# Fitting a nanobody to a bacterial four-helix bundle

An aspartate sits in a loop between two helices of the target, a bacterial four-helix bundle protein. Glutamates follow it on one side, while on the other a neighboring helix presents an arginine, serines and more aspartates. We follow a nanobody against this surface as replacements chosen by a script are tried on the working design, the best one so far.

Target sequence: MAVKSYRDLIVWQKAMDVADDIYSLTSRFPKNEAYGLTSQLRRASVSIPSNIAEGQSRGTTTEFLRFLSIAQGSRAEVETQLLLSKRLAYIDDEELYKALKDLEEIAKMLHTLIESLTAKINGL

Starting nanobody: QVQLVESGGGLVQAGGSLRLSCAASGFTVSKEDMWWYRQAPGKEREWVAAIYRYGGSTWYADSVKGRFTISRDNAKNTVYLQMNSLKPEDTAVYYCNVKKPGPGGPLEKYWGQGTQVTVSA

A model of the two together, with the target as the first chain:
């Protein structure tokens, strides 16, 4: 992979955009959620690009794969918490759909990257 | 006392253009995500376009992408929908919408009265 830094990775860029969107969306949540769903969504959304960056920076393909798997887990956590936010009527169907579509794109990019890197380490 | 007033609808031939306006009062459009929806006769209301409060990024339904452009004028507290290459299937009442938190926490949605767009073949 001829990437000069994790900032060149499209999946990292997309994950940063999702984090921005989550901060914007949760800024509207009730104040009694400040240490509840608001905090949890923001933490999980930041974790996606953070794990991508940490994995890439550790310098081995095996470590990168580990952190990409953690990033996929964080993506699923954001999805779960958005679905709950919809049940609580903090967001509507259109807002949920946009966020889920962006998370699905991240899931596909992570899957493709994981497959590529797994093929690279086969034969150890 | 959130109020939204749409205007600019009318009758236009297929391939034509219209610009809809949504004048807002009771809140500042630059501090809210603003949406356009439409409702054709006998159909459910569907979203068309949105503009985000931060950074002004936009999002469009697939059926209008590349043909419609949402924008805002913060000085006039107004949101626009530029509709180009109109098709008969774009015929609908068009609504402006803002989503704000309600007193109990659940979302409240505010709508204008709508403006009719009719596209003839």
């Amino acid at each position: 992979m001829a990437v000069k830094s994790y900032r060149d990775l499209i999946v990292w860029q997309k994950a940063m955009d999702v984090a921005d969107d989550i901060y914007s969306l949760t800024s509207r949540f009730p104040k009694n959620e400040a240490y509840g769903l608001t905090s949890q969504l923001r933490r999980a959304s930041v974790s996606i690009p953070s794990n991508i960056a940490e994995g890439q920076s550790r310098g081995t393909t095996t470590e990168f794969l580990r952190f990409l798997s953690i990033a996929q887990g964080s993506r699923a956590e954001v999805e779960t918490q958005l679905l709950l936010s919809k049940r609580l009527a903090y967001i509507d169907d259109e807002e949920l759909y946009k966020a889920l579509k962006d998370l699905e794109e991240i899931a596909k990019m992570l899957h493709t990257l994981i497959e590529s890197l797994t093929a690279k380490i086969n034969g150890l | 006392q959130v109020q939204l007033v749409e205007s600019g609808g009318g009758l236009v031939q297929a391939g034509g253009s219209l610009r809809l306006s949504c004048a807002a009062s009771g809140f500042t459009v630059s501090k809210e995500d603003m949406w356009w929806y439409r409702q054709a006769p006998g159909k459910e209301r569907e979203w068309v376009a949105a503009i985000y409060r931060y950074g002004g990024s936009t999002w469009y339904a697939d059926s209008v992408k590349g043909r419609f452009t949402i924008s805002r004028d913060n000085a006039k507290n107004t949101v626009y929908l530029q509709m180009n290459s109109l098709k008969p299937e774009d015929t609908a009442v068009y609504y402006c919408n803002v989503k704000k938190p309600g007193p109990g926490g659940p979302l409240e949605k505010y709508w204008g009265q709508g403006t009719q767009v009719t596209v003839s073949a």

However reasonable they look, the structures and binding effects here are computed, not measured. Numbering runs sequentially along each chain and follows no antibody scheme.

The aspartate is target D92, and at the start it forms salt bridges with binder K99 and K109 from CDR3, while binder L107 rests against its loop. Binder W35, Y37, W47 and W59 gather around target E94, and CDR2 faces the helix carrying target D21, S24, S27 and R28.

## Step 1: Y52Q and W59Q

Replacing both Y52 and W59 in the binder's CDR2 with glutamine makes predicted binding weaker. Y52 lies against target D21, and W59 against target E94 and K98, whereas the variant cannot be placed reliably. Glutamine could hydrogen-bond to such charged residues, but it lacks the broad ring that covers their carbon stems. Lost packing is a plausible cause, though neither replacement can be blamed alone. Both rings stay.

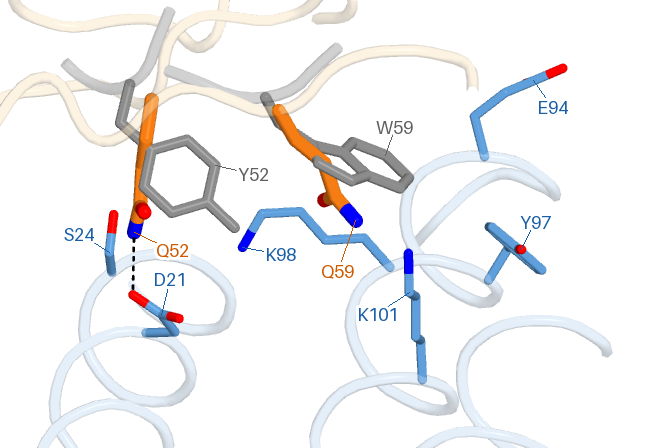
Y52Q and W59Q near target D21, S24, E94 and K98, with old side chains in gray, new ones in orange and target residues in blue. In every panel, a dashed line is a polar contact in that particular model; the discussion ignores those that don't recur across predictions.

## Step 2: L107M

L107M, in CDR3, is predicted to be severely damaging. The leucine nestles among target R28, I91 and D92, and its backbone hydrogen-bonds to that of target A89. With methionine, no dependable binding mode emerges. Both residues are hydrophobic, so the difficulty may be shape, since methionine is longer, unbranched and more flexible. Leucine is retained.

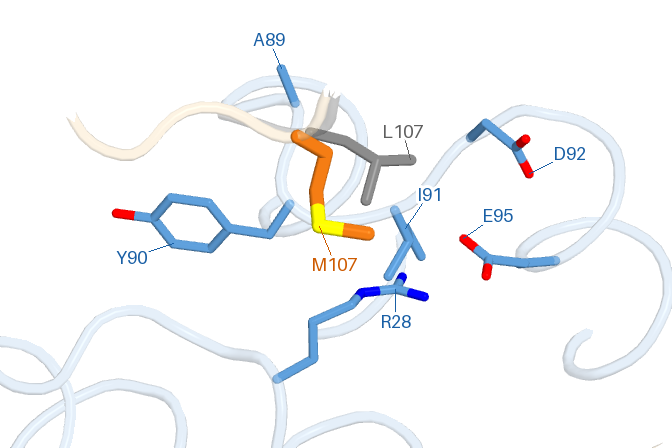
L107M, laid onto the earlier design's pose, among target R28, A89, Y90, I91 and D92.

## Step 3: K100L

With K100L in CDR3, predicted binding is much weaker, and the lysine stays. Binder K100 has no persistent contact with the target, yet the leucine variant loses a well-defined pose. The contacts do not explain this result.

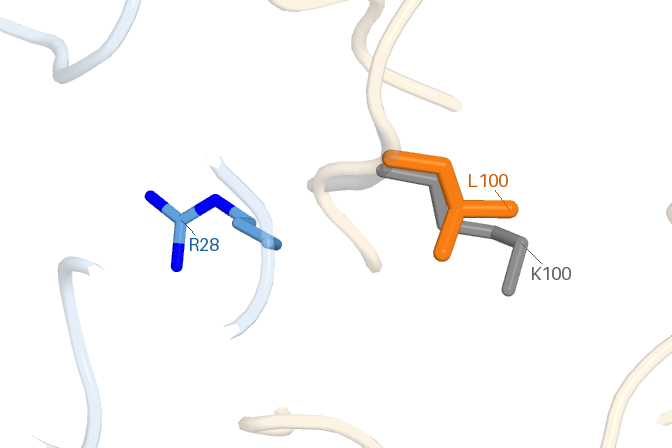
K100L shown with target R28.

## Step 4: W35H

The CDR1 replacement W35H is far inferior by the score and is dropped. The tryptophan spreads across target E94 and E95, while the histidine variant's placement is uncertain. Histidine is still aromatic, but its smaller, more polar ring probably cannot cover these glutamates as an indole does.

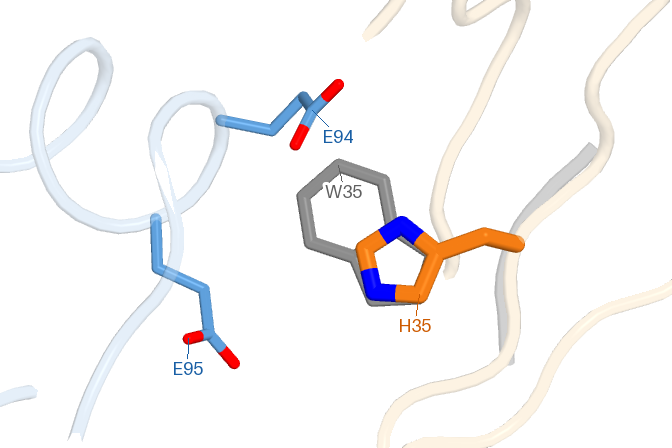
W35H beside target E94 and E95.

## Step 5: R53Y and L107I

Together, R53Y in CDR2 and L107I in CDR3 make predicted binding stronger, and both enter the working design. Binder R53 hydrogen-bonds to target S27 and the backbone of S24, but brings its positive charge close to target R28. Tyrosine gives up those bonds, rests against S27 and removes the like-charge pairing. Next door, binder Y54 gains packing on target Y23 and a backbone hydrogen bond to target S24.

Binder I107 keeps the leucine's contacts, including the backbone bond to target A89, and also reaches target Y90. Relief of repulsion and closer packing could both contribute, and this step cannot separate the two replacements.

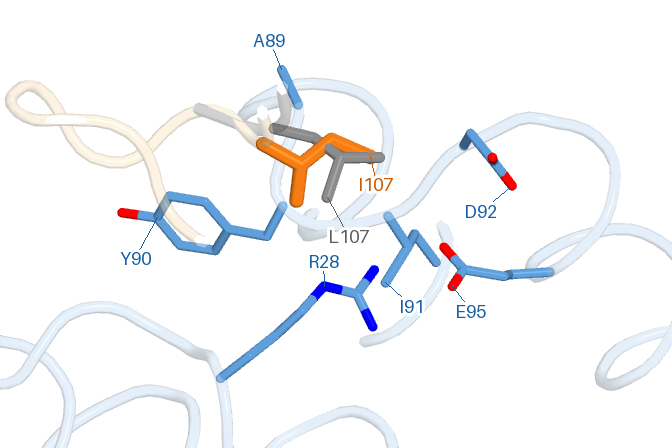
L107I among target R28, A89, Y90, I91 and D92.

## Step 6: K109P

Predicted binding is far weaker with K109P in CDR3, so it is discarded. The lysine lies against target D92 and forms a salt bridge with it; the proline variant has no trustworthy pose. Proline removes the charge and also restricts the backbone, and either could account for the loss.

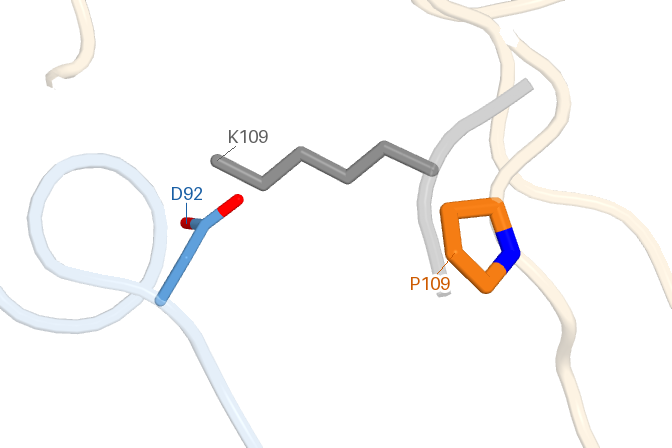
K109P next to target D92.

## Step 7: K109N

K109N, at the same binder position, is also predicted to be highly damaging. Again the complex is poorly defined. Asparagine has none of proline's ring constraint, but it is short and neutral. What the two variants share is the loss of a long, positive side chain able to reach target D92, which makes that the likelier explanation. K109 remains.

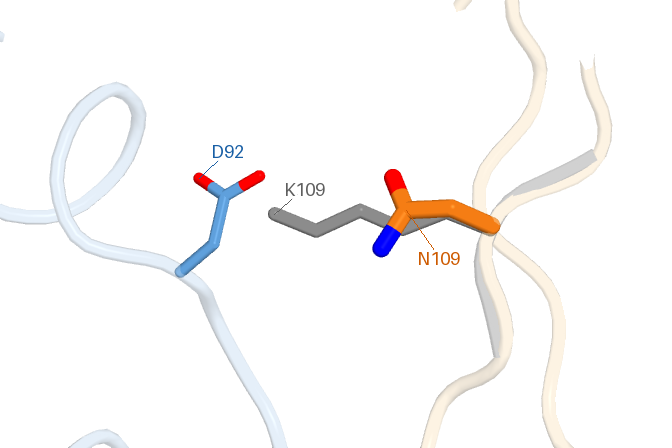
K109N, superimposed on the earlier design's pose, beside target D92.

## Step 8: G105R

By the score, G105R in CDR3 is greatly inferior, and glycine is kept. Binder G105 only grazes target P30 and Y90, and with arginine the nanobody finds no convincing position. There may be no room for a large side chain, or the loop may need backbone angles that glycine adopts most easily.

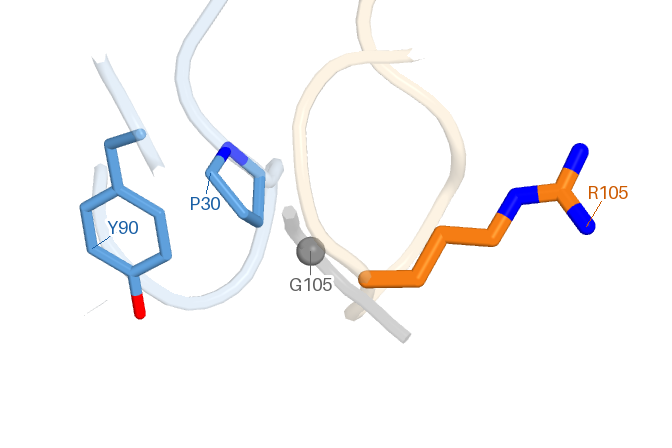
G105R near target P30 and Y90.

## Step 9: K99R

The CDR3 replacement K99R leaves predicted binding much weaker and is set aside. Binder K99 fits against target D92 and E95 and is salt-bridged to D92. Arginine preserves the charge, yet yields no reliable complex. Charge alone therefore seems insufficient here, and the broad guanidinium group may fit poorly where a slender lysine does well.

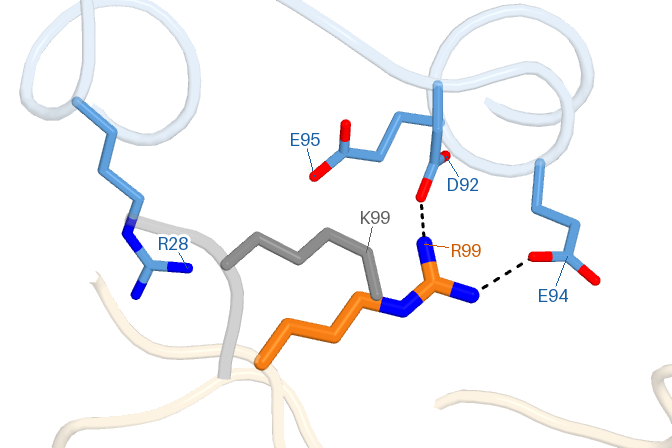
K99R among target R28, D92, E94 and E95.

## Step 10: G55R

G55R, in CDR2, is predicted to be tolerated, with no clear gain. Where glycine just brushes target D20, arginine packs against it and makes a salt bridge. Meanwhile binder Y52 loses its packing on target S24, and binder Y54 its backbone hydrogen bond to that serine. The gains and losses appear to cancel, and the working design keeps G55.

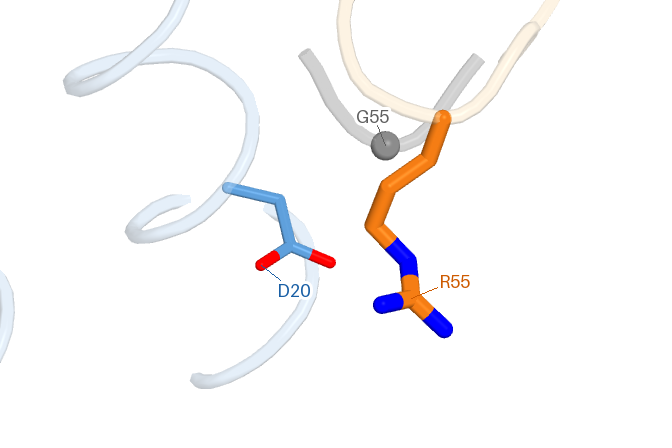
G55R beside target D20.

## Step 11: S57R

S57R, also in CDR2, is predicted to be advantageous and is carried forward. The serine hydrogen-bonds to target D21. Arginine reaches farther, lying along target D17 and D21 and forming salt bridges with both and with target D102. It also approaches the positive target K98, but the surrounding carboxylates presumably outweigh that repulsion. Unlike G55R, this replacement costs no contacts elsewhere.

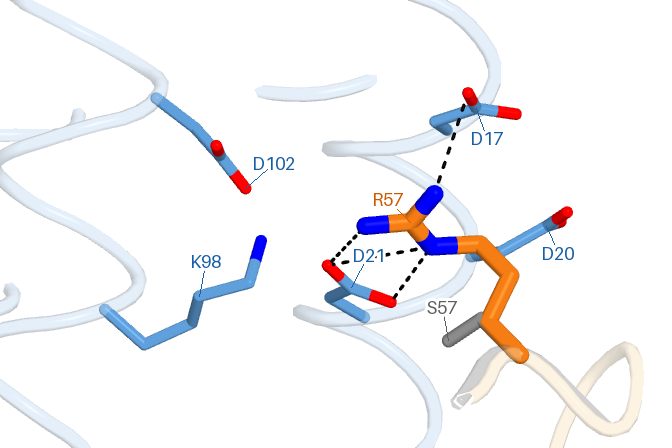
S57R with target D17, D20, D21, K98 and D102.

## Step 12: R57P

Replacing that arginine with proline, R57P, makes predicted binding far weaker. Proline cannot supply the salt bridges to target D17, D21 and D102, and the variant's pose is unresolved. Since the earlier serine supports a defined complex without any charge, proline probably also disturbs the CDR2 backbone. R57 stays.

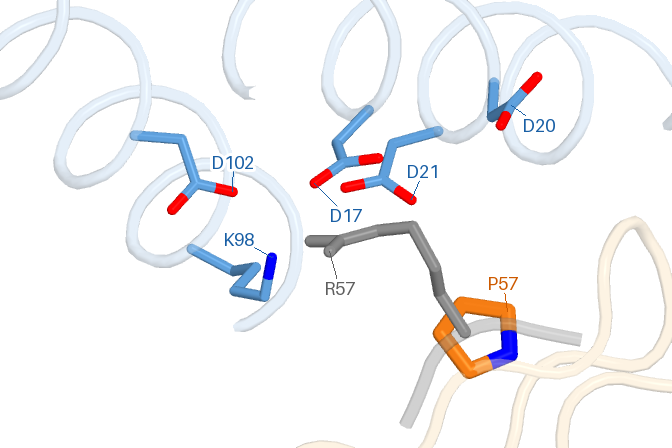
R57P facing target D17, D21, K98 and D102.

## Step 13: P101A

P101A in CDR3 is about level by the score and is not adopted. The proline rests on target R28, which alanine scarcely reaches, and binder R57 loses its salt bridge to target D102. Neither interaction seems to contribute much.

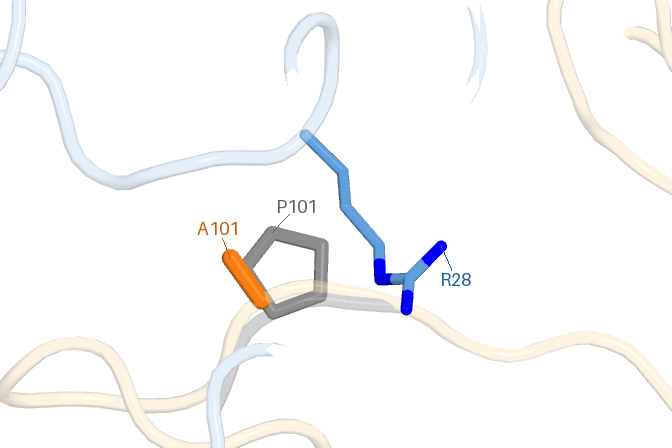
P101A next to target R28.

## Step 14: D33T and K99N

The combination of D33T in CDR1 and K99N in CDR3 is predicted to be very damaging, and neither is kept. In the working design, binder D33 forms a salt bridge with target R28 while sitting near the like-charged target E95, and binder K99 pairs with target D92. The double variant cannot be positioned with confidence. Step 9 makes the loss of lysine a reasonable suspect, but the threonine's share is unknown.

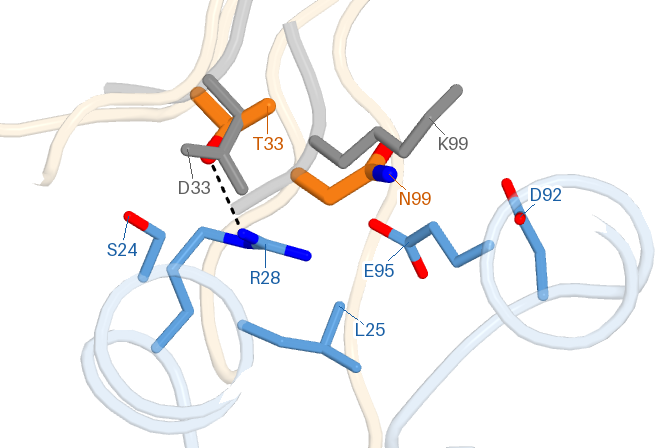
D33T and K99N amid target S24, L25, R28, D92 and E95.

## Step 15: D33N

The single replacement D33N is superior by the score and joins the working design. Asparagine gives up the salt bridge to target R28, but no longer puts a negative charge near target E95. It settles against target S24 and hydrogen-bonds to its backbone, while binder K99 gains packing on target R28. On this largely acidic surface, a neutral amide that can donate a hydrogen bond apparently serves better than a carboxylate of the same size.

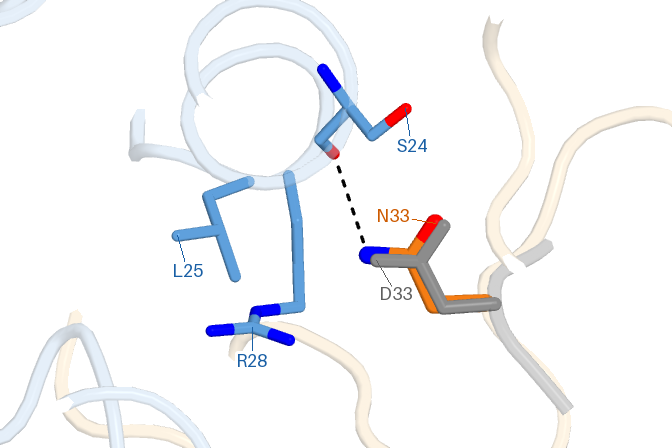
D33N near target S24, L25 and R28.

## Step 16: K100G

Predicted binding is weaker with K100G in CDR3, so lysine remains. Both residues make only glancing contact with target R28, and binder I107 even gains packing on target A89, so the contacts do not account for the decline. As leucine also fares badly here, the lysine may help maintain the loop's conformation.

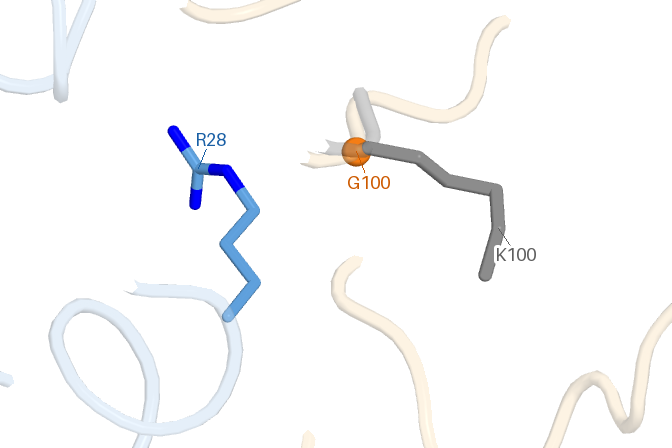
K100G shown with target R28.

## Step 17: I107L

Restoring the original CDR3 leucine with I107L leaves predicted binding essentially unchanged, and I107 stays. Either side chain fits against target R28, Y90, I91 and D92, with the same backbone bond to target A89. This suggests that R53Y supplies most of the gain in step 5, although the rest of the design has changed since then.

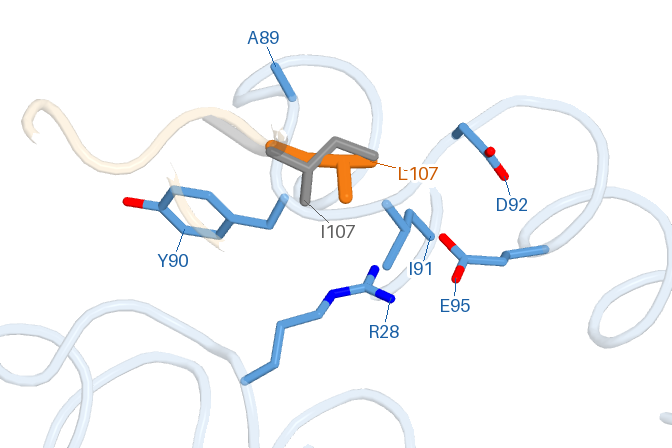
I107L among target R28, A89, Y90, I91 and D92.

## Step 18: P101A

P101A, now tried with binder N33 in place, is again predicted to be tolerated without benefit. This time alanine maintains the proline's packing on target R28, and binder Y53 gains a backbone hydrogen bond to target S24. The proline ring appears dispensable, but the working design keeps it.

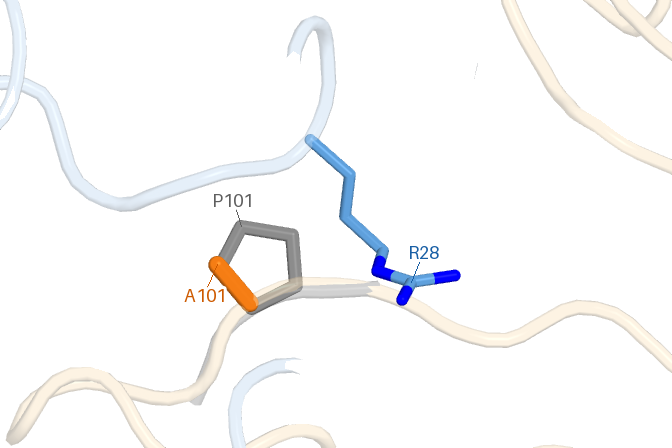
P101A beside target R28.

## The resulting design

The best design overall comes from step 15 and carries D33N, R53Y, S57R and L107I. Its predicted binding is much stronger than that of the starting nanobody, and its interface is modelled with confidence.

Final nanobody: QVQLVESGGGLVQAGGSLRLSCAASGFTVSKENMWWYRQAPGKEREWVAAIYYYGGRTWYADSVKGRFTISRDNAKNTVYLQMNSLKPEDTAVYYCNVKKPGPGGPIEKYWGQGTQVTVSA

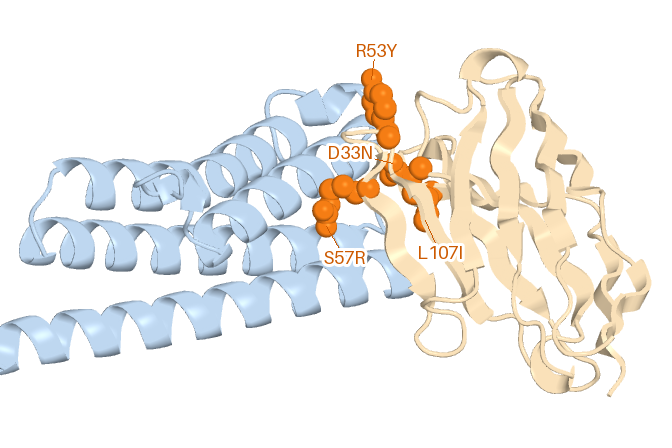
The whole final complex, with the target in pale blue, the binder in pale orange and the side chains that differ from the start as orange spheres.

## What this target wants from a binder

Around target D92, the predictions favor lysines at binder positions 99 and 109, together with a branched hydrophobic residue, leucine or isoleucine, at 107, whose backbone pairs with target A89. They also favor large rings, with binder W35 over target E94 and E95, and binder Y52 and W59, tested only as a pair, near target D21 and K98. Binder Y37 and W47 add framework packing on target E94, though they are untested.

Along the helix from target D17 to R28, the preferred charge follows the local surface. The predictions favor arginine at binder position 57, facing target D17 and D21, neutral asparagine at binder 33, against target S24, and probably tyrosine over arginine at binder 53, near target R28. A salt bridge is not automatically a gain: G55R adds one to no effect, while D33N gives one up and improves predicted binding.

The binder replacements to avoid, by these predictions, are proline at 57 or 109, asparagine at 109, and the seemingly conservative K99R, L107M and W35H. Binder K100 and G105 are also best left alone despite their slight contact with the target, whereas position 101 accepts either proline or alanine.